# Reshaping a nanobody against a PadR family regulator

The target is a PadR family transcriptional regulator from Streptomycetaceae, possibly a single domain of the protein.

Target sequence: MDPSQLLKGVLDLAVLAVLREEDGYGYDVLRRLRKAGLDDVGDASVYGTLRRLYNAGLLTSYVVASDEGPNRKYYALNEPGRQRFRESTDTWNSFARTMSELVGETR

Starting nanobody (VHH): QVQLQESGGGLVQAGGSLRLSCAASGTTFSSDEMGWYRQAPGKEREFVATIDSDGDTNYADSVKGRFTISRDNAKNTVYLQMNSLKPEDTAVYYCAVWPFGRPTPEYWGQGTQVTVSS

Here is the predicted structure of the unmutated complex.
């Protein structure tokens, strides 16, 4: 299976996980995802995910002003976003356990 | 390779207007910040204006109310409308691009001269 196909199914959860740890602007979120081992994640995917989560009411944003370049737009989880993270984490843990058993991992 | 090409500079009388354009090739900038800097002879490069991928803008105090930045994502182009030009606006104007909100610009244009005569 191409790792990029697997990532498409879980990118929302991955972005929520990064923001759950600490607020971030777009490039910062991308960098933290890659540092965690998601090397194939691209700029457009992270940007699109942040916009989708924000438009769905799961994030707030705030601007940090700059005198010498673009202002920075940070994203933060709001309470619905934290709830979505908890629910998606539970779904993921259940799915991951099932897949591990199916592919032959034993306890 | 990413290339930035500025146009629209020239000589104009004080009080006049010019519109600068910066067209990008080699990539699509729909998720990038874009902006303009300027440098007059013997001075440090100075921030002028930026626009992010959502259309939110930031301006230097010296140009607020006179300059307007805009973008056309379909053409990969950023614009700077300069009205009520003053002799102190005379400089080389440079286009800059921050891919995906990086801390510093990754791409710069070669610059276009704007000269405002009194």
């Amino acid at each position: 299976m191409d790792p990029s196909q697997l990532l498409k199914g879980v990118l929302d959860l991955a972005v929520l996980a990064v923001l759950r740890e600490e607020d971030g602007y777009g490039y910062d979120v991308l960098r933290r995802l890659r540092k965690a081992g998601l090397d194939d994640v691209g700029d457009a995917s992270v940007y699109g995910t942040l916009r989708r989560l924000y438009n769905a009411g799961l994030l707030t944003s705030y601007v940090v002003a700059s005198d010498e370049g673009p202002n920075r737009k940070y994203y933060a989880l709001n309470e619905p976003g934290r709830q979505r993270f908890r629910e998606s984490t539970d779904t993921w843990n259940s799915f991951a356990r099932t897949m591990s058993e199916l592919v032959g991992e034993t306890r | 390779q990413v290339q930035l090409q500025e146009s629209g500079g020239g000589l104009v009388q004080a009080g006049g207007s010019l519109r600068l354009s910066c067209a990008a090739s080699g990539t699509t900038f729909s998720s990038d910040e874009m902006g303009w800097y300027r440098q007059a002879p013997g001075k440090e490069r100075e921030f002028v204006a930026t626009i992010d991928s959502d259309g939110d803008t930031n301006y230097a105090d010296s140009v607020k109310g006179r300059f307007t930045i805009s973008r056309d994502n379909a053409k990969n182009t950023v614009y700077l409308q300069m009205n009520s030009l003053k002799p102190e606006d005379t400089a080389v104007y440079y286009c800059a691009v921050w891919p995906f909100g990086r801390p510093t610009p990754e791409y710069w244009g070669q610059g276009t001269q704007v000269t405002v005569s009194s």

The target's site has a helical face, including Gly26, Tyr27, Leu30, Asp43, Val46 and Tyr47, and a loop from Ser66 to Asn71, flanked by strands bearing Val63, Arg72 and Lys73. Numbering runs sequentially along each chain, without an antibody scheme.

Every structure and effect described here comes from a computed model of the interface, not from measurement. All mutations are in the binder, and each mutant is built on and compared with the current lead, initially the starting nanobody.

## 1. Phe100→Val

The Phe100→Val mutant shows poorer predicted binding. In the current lead, this CDR3 phenylalanine lies against the target's Gly26, Tyr27, Leu30, Asp43, Val46 and Tyr47. The mutant cannot be placed reliably, but valine is plausibly too short to span that largely hydrophobic patch.

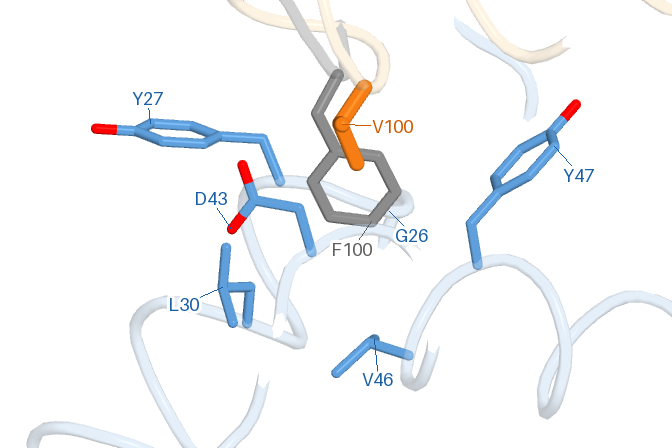
Phe100→Val near target Tyr27, Leu30 and Tyr47, with the old side chain gray, the new one orange and target residues blue. The close-ups each come from a single predicted structure, whose polar contacts are dashed; the text counts only contacts that most of the models share.

## 2. Ser31→Val and Asn58→Thr

With Ser31→Val and Asn58→Thr present, the binder's hold is predicted to loosen. Ser31 in CDR1 rests on target Tyr47, while Asn58 in CDR2 hydrogen-bonds to target Asn71 and the backbone of Ser66 and Gly69. Threonine may be unable to reproduce that network, though without a dependable model of the complex, either mutation could be responsible.

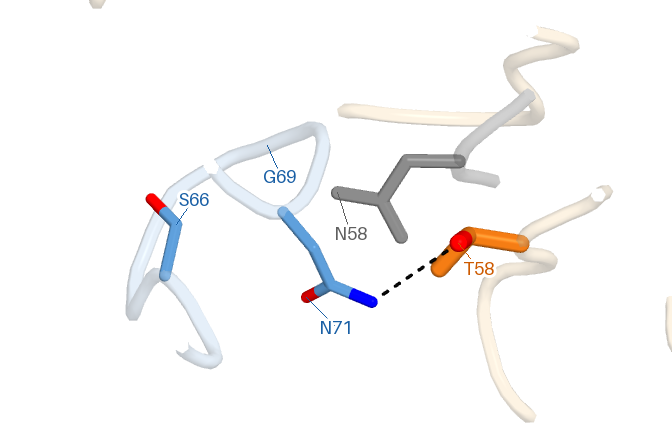
Asn58→Thr beside target Ser66, Gly69 and Asn71.

## 3. Ser53→Asn and Asn58→Asp

It would seem that Ser53→Asn with Asn58→Asp leaves predicted affinity lower. CDR2's Ser53 hydrogen-bonds to target Tyr47 in the current lead. Aspartate keeps the shape of Asn58 but swaps a hydrogen-bond donor for a negative charge, which may suit the target loop's backbone poorly. The mutant's placement is uncertain, and the two effects cannot be separated.

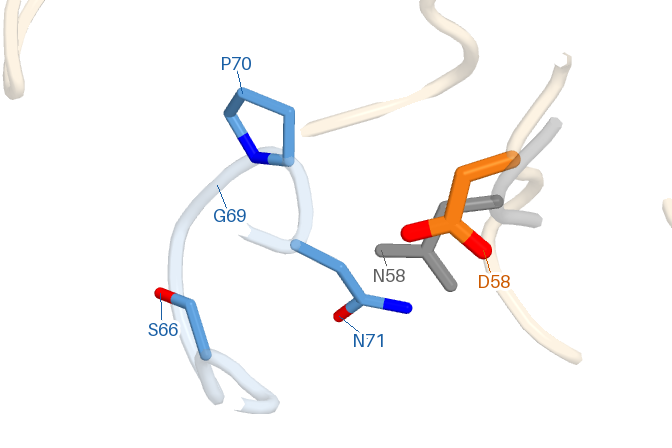
Asn58→Asp with target Ser66, Gly69, Pro70 and Asn71.

## 4. Arg102→Pro

The Arg102→Pro mutant is expected to bind less avidly than the current lead. Arg102 in CDR3 leans on target Tyr27. Proline removes the long, charged side chain and constrains the backbone, and either change might explain why no convincing bound arrangement emerges.

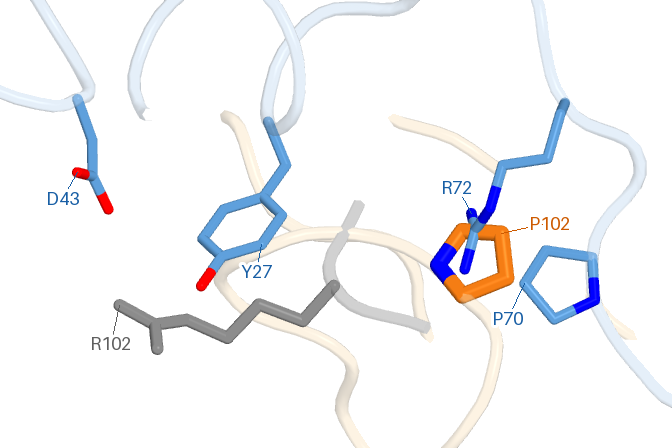
Arg102→Pro laid onto the current lead's pose, near target Tyr27, Asp43, Pro70 and Arg72.

## 5. Trp98→Tyr and Phe100→Gly

Set against the current lead, the mutant carrying Trp98→Tyr and Phe100→Gly binds more weakly in the prediction. CDR3's Trp98 covers target Pro70, and tyrosine offers a smaller ring. Glycine leaves nothing to fill the helical patch, a likely cost given the valine result. No trustworthy pose is available to apportion the loss.

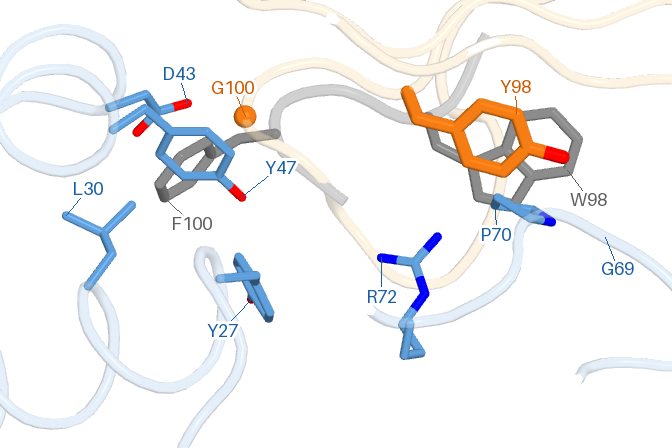
Phe100→Gly and Trp98→Tyr among target Tyr27, Leu30, Tyr47 and Pro70.

## 6. Asp52→Tyr and Ser53→Thr

The mutant with Asp52→Tyr and Ser53→Thr shows poorer computed binding. Asp52 in CDR2 only grazes target Lys73, and Ser53 bonds to target Tyr47. A large ring beside a newly branched residue could crowd this part of CDR2, but the mutant's position is too uncertain to tell.

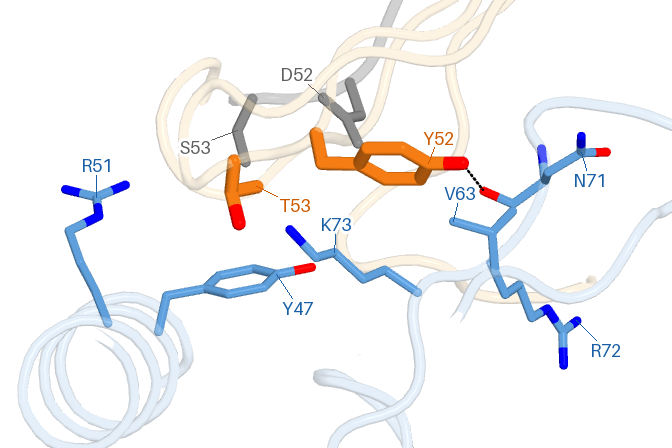
Asp52→Tyr and Ser53→Thr near target Tyr47, Arg51, Asn71 and Lys73.

## 7. Glu33→Pro and Asp56→Glu

Given Glu33→Pro and Asp56→Glu, the binder's predicted grip stays about the same. In CDR1, proline meets target Pro70 just as glutamate does. In CDR2, the longer Glu56 trades a salt bridge to target Lys73 for contact with Val63 and a hydrogen bond to Asn71. The binder's Phe100 loses target Gly26 and Leu30, and its Tyr37 loses a bond to the target's Glu68 backbone. Gains and losses may cancel, and neither mutation is kept.

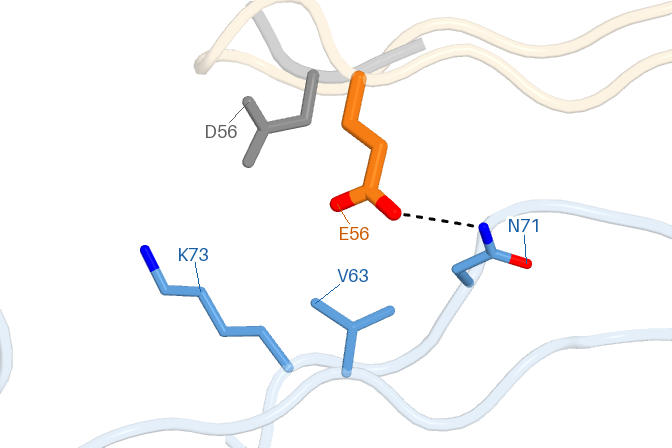
Asp56→Glu with target Val63, Asn71 and Lys73.

## 8. Glu33→Arg and Asp54→Ser

Glu33→Arg with Asp54→Ser appears to lower modelled affinity. CDR2's Asp54 forms salt bridges with target Arg51 and Lys73 and a hydrogen bond to Tyr47. Serine cannot supply that charge, while Arg33 puts a positive group where glutamate meets target Pro70. Both may be unwelcome near the target's basic residues, although the mutant yields no reliable contacts to check.

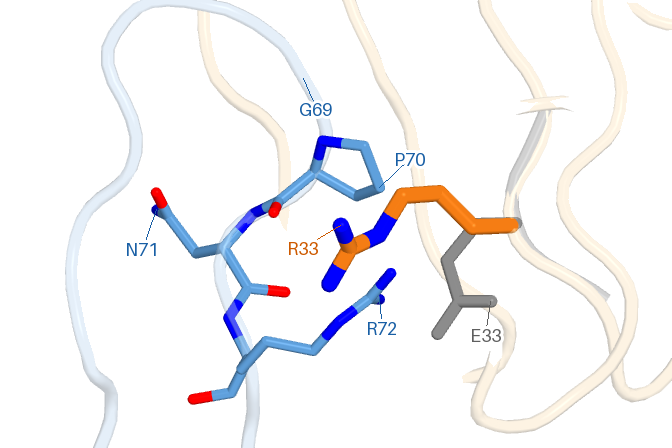
Glu33→Arg superimposed on the current lead's pose, beside target Gly69, Pro70, Asn71 and Arg72.

## 9. Trp98→Phe and Arg102→Pro

The mutant combining Trp98→Phe and Arg102→Pro is predicted to bind less avidly than the current lead. These positions face target Pro70 and Tyr27 respectively, and their new contacts cannot be determined. Since Pro102 is unfavorable alone, we learn little about the smaller ring at 98, except that it offers no rescue.

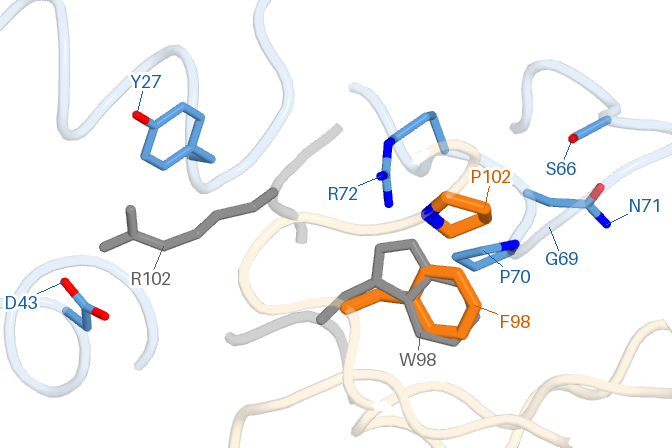
Arg102→Pro and Trp98→Phe overlaid on the current lead's pose, near target Tyr27, Asp43 and Pro70.

## 10. Ser31→Gly and Asp52→Thr

Compared with the current lead, the mutant with Ser31→Gly and Asp52→Thr is modelled to bind tighter. Gly31 all but leaves target Tyr47, and Thr52 brushes target Pro70 and Asn71 instead of Lys73. The binder's Asp56 exchanges its Lys73 salt bridge for a hydrogen bond to Asn71, while Ser53 and Asn58 lose their bonds to target Tyr47 and Asn71 respectively. These contacts do not explain the gain. Both mutations enter the current lead.

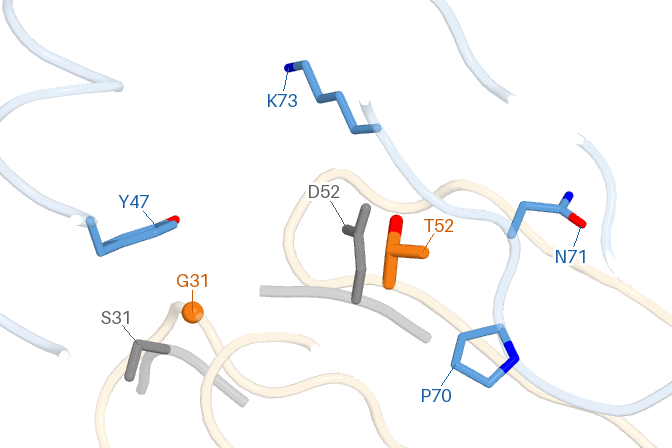
Asp52→Thr and Ser31→Gly with target Tyr47, Pro70, Asn71 and Lys73.

## 11. Thr52→Tyr and Gly101→Ala

The mutant bearing Thr52→Tyr and Gly101→Ala shows much poorer predicted binding. Thr52 sits at the edge of the target loop, and CDR3's Gly101 skims target Tyr25, Tyr27 and Arg72. Added bulk may fit neither space, though no firm pose confirms this. Tyr52 has now appeared in two unfavorable pairs, but never alone.

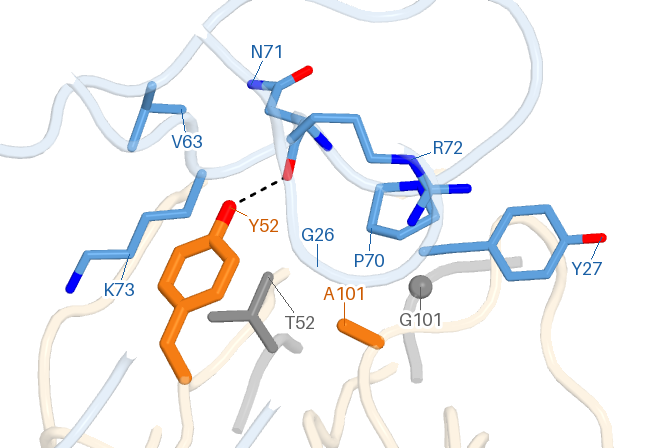
Gly101→Ala and Thr52→Tyr near target Tyr27, Pro70, Asn71 and Arg72.

## 12. Asp32→Ala and Phe100→Leu

Once Asp32→Ala and Phe100→Leu are present, the binder's hold is expected to tighten. In the current lead, Phe100 reaches only target Asp43 and Tyr47. Leu100 also reaches Gly26, Tyr27, Leu30 and Val46, and forms a backbone-to-backbone hydrogen bond with Tyr27. Leucine, longer than valine and more flexible than phenylalanine, may seat better here.

Position 32 in CDR1 has no steady contact in either form, but nearby Ser30 gains packing and a backbone bond with target Tyr47, so alanine could contribute indirectly. Both mutations are carried forward.

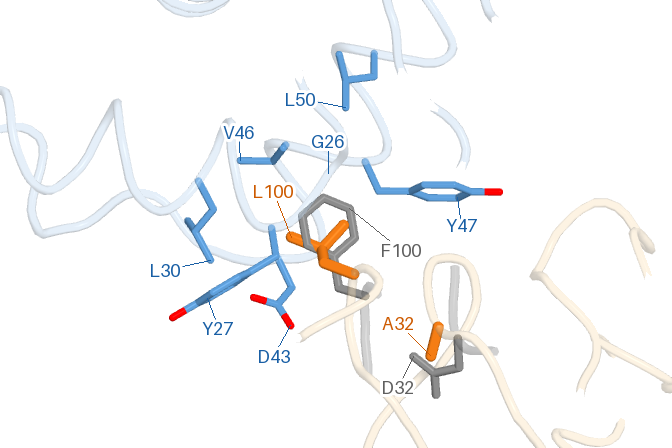
Phe100→Leu and Asp32→Ala with target Gly26, Tyr27, Leu30, Asp43, Val46 and Tyr47.

## 13. Pro99→Ile

It would seem that Pro99→Ile leaves predicted affinity far higher. This CDR3 proline scarcely reaches target Asp43, whereas isoleucine packs against it. The binder's Phe29 now settles on target Asp43 and Tyr47, and Trp98 extends to target Gly69. Ser30 gives up its Tyr47 contacts, and Arg102 loses a backbone bond to target Arg72. A larger hydrophobic side chain and a freer backbone probably let CDR3 and CDR1 fit more closely. This mutant becomes the current lead.

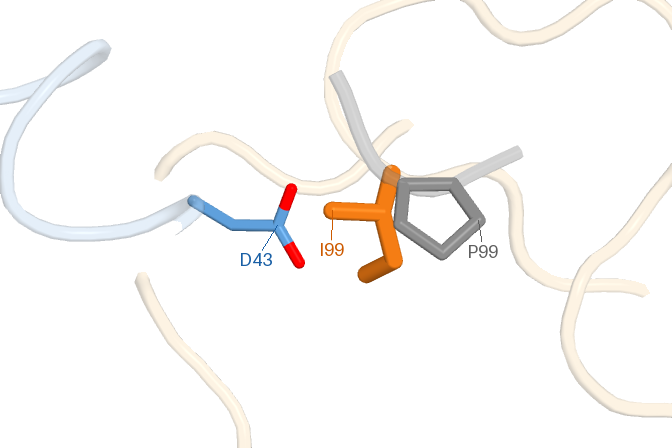
Pro99→Ile beside target Asp43.

## 14. Thr50→Ile

The Thr50→Ile mutant is expected to bind far less avidly than the current lead. Both side chains at this CDR2 position touch target Gly69 and Pro70, but only threonine hydrogen-bonds to the Gly69 backbone. The binder's Phe29 also loses target Asp43 and Tyr47, and framework Phe47 loses target Glu68. The small hydroxyl-bearing residue seems to position the target loop in a way that greasy bulk cannot.

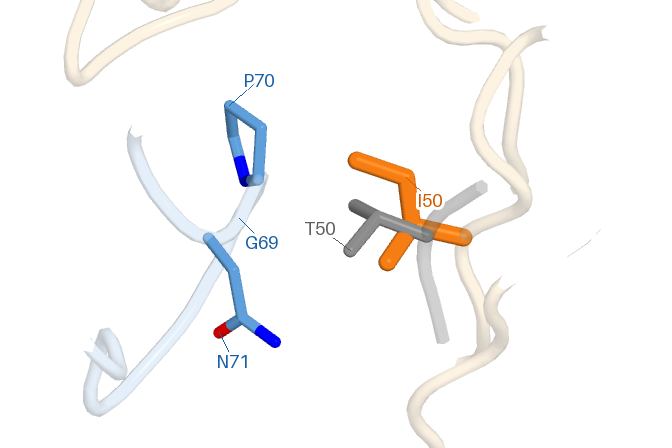
Thr50→Ile against target Gly69, Pro70 and Asn71.

## 15. Gly101→Gln and Arg102→Thr

Next to the current lead, the mutant with Gly101→Gln and Arg102→Thr is computed to bind far more weakly. Gln101 keeps glycine's backbone bond to target Arg72, adds packing on Tyr25 and Arg72, and bonds to the Gly26 backbone. Thr102 retains target Tyr27 and gains a backbone bond to Arg72, but lacks the salt bridge arginine makes to target Asp43 in the current lead. The binder's Phe29 disengages, and its Glu106 approaches the like-charged Asp43. The new contacts apparently cannot offset these costs, though neither mutation is isolated.

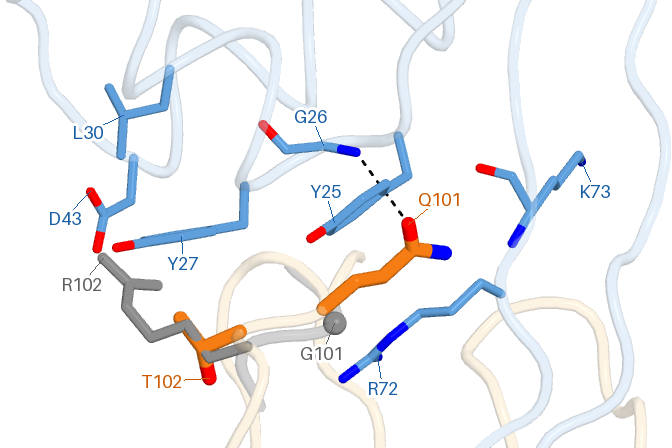
Gly101→Gln and Arg102→Thr among target Tyr25, Gly26, Tyr27, Asp43 and Arg72.

## 16. Glu33→Phe and Leu100→Phe

The mutant with Glu33→Phe and Leu100→Phe shows much poorer modelled binding. Phe33 simply keeps the contact with target Pro70. Phe100 touches target Asp43, Ala44 and Tyr47, forfeiting leucine's reach toward Gly26, Tyr27, Leu30 and Val46 and its backbone bond. The binder's Phe29 contacts disappear too. This fits a preference for leucine, although Phe33 may share responsibility.

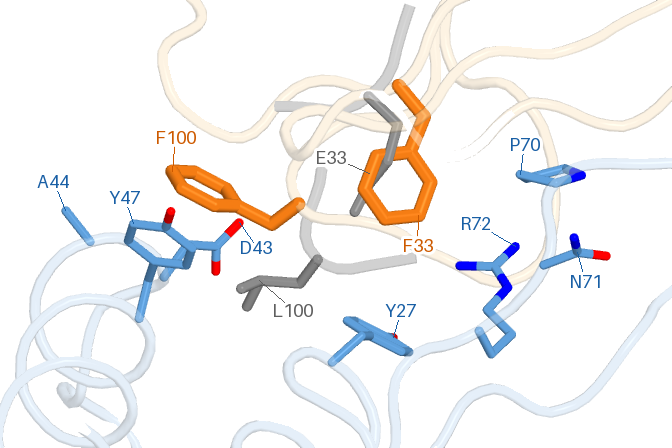
Leu100→Phe and Glu33→Phe near target Tyr27, Asp43, Ala44, Tyr47 and Pro70.

## 17. Thr50→Met and Thr57→Gln

With Thr50→Met and Thr57→Gln in place, the predicted hold loosens sharply. Met50 retains target Pro70 but loses both packing and the hydrogen bond at Gly69, echoing isoleucine's missing bond. Thr57 in CDR2 bonds through its backbone to target Asn71, whereas Gln57 makes no lasting contact. The target's Lys73 also switches from binder Asp54 to Asp56. Together these changes suggest that CDR2 has slipped along the target loop.

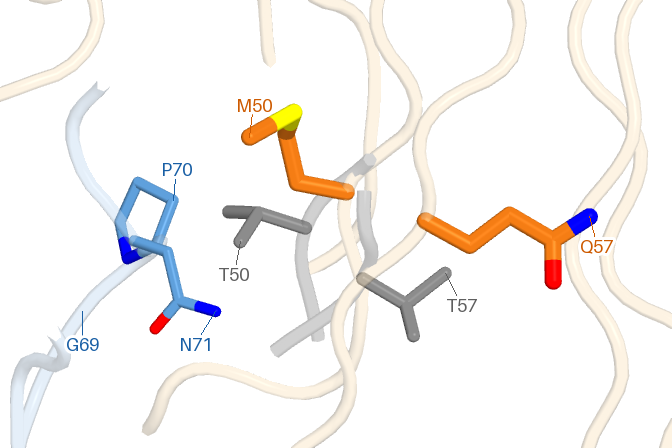
Thr50→Met and Thr57→Gln with target Gly69, Pro70 and Asn71.

## 18. Arg102→Asn

Arg102→Asn appears to leave predicted affinity far lower. Asparagine still touches target Tyr27 and avoids arginine's proximity to the like-charged target Arg34, but the Asp43 salt bridge is gone. The binder's Pro103 also loses target Tyr27, and Trp98 loses target Gly69. Arginine's reach and charge seem worth the nearby repulsion, consistent with the proline and threonine mutants.

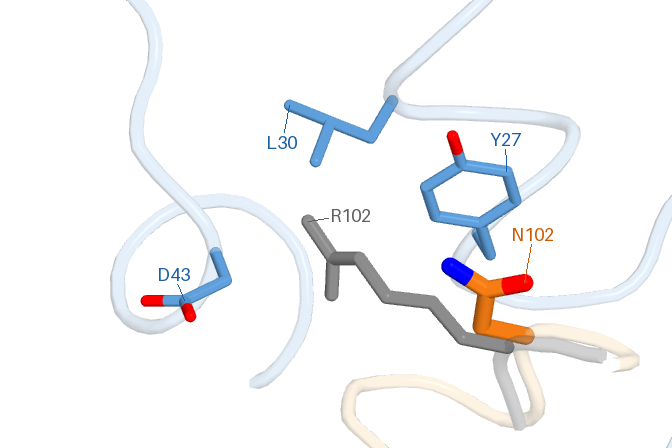
Arg102→Asn near target Tyr27, Leu30 and Asp43.

## What this target wants from a binder

The best design is mutant 13, carrying Ser31→Gly, Asp32→Ala, Asp52→Thr, Pro99→Ile and Phe100→Leu. It has a confidently modelled interface and is predicted to bind far better than the starting nanobody.

Final sequence: QVQLQESGGGLVQAGGSLRLSCAASGTTFSGAEMGWYRQAPGKEREFVATITSDGDTNYADSVKGRFTISRDNAKNTVYLQMNSLKPEDTAVYYCAVWILGRPTPEYWGQGTQVTVSS

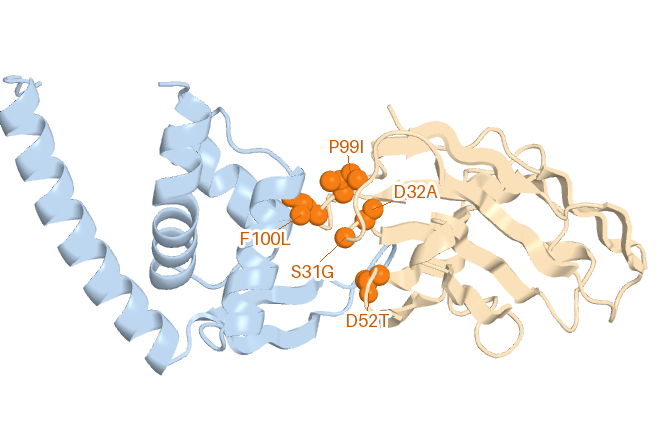
The final complex, with the target pale blue, the binder pale orange and side chains that differ from the start as orange spheres.

On the helical face, the predictions favor medium-sized aliphatic residues in CDR3: Ile99 against target Asp43, and Leu100 spanning the patch around target Tyr27, Leu30, Val46 and Tyr47. The binder's Phe29 adds aromatic packing there, and Arg102 supplies a long, positive side chain that reaches both target Tyr27 and Asp43.

At the target's loop, they favor precise polar contacts. The binder's Thr50 and Asn58 bond to the loop backbone, while Asp56 and the Thr57 backbone engage target Asn71. The binder's Trp98 and Phe47 provide aromatic cover, and its Asp54 pairs with target Lys73.

The predictions argue most clearly against hydrophobic bulk at binder position 50, a short side chain at 100, and replacing Arg102. Evidence from paired mutations also advises caution about restoring Phe100, enlarging Gly101, placing tyrosine at 52, or giving up Asp54 or Asn58.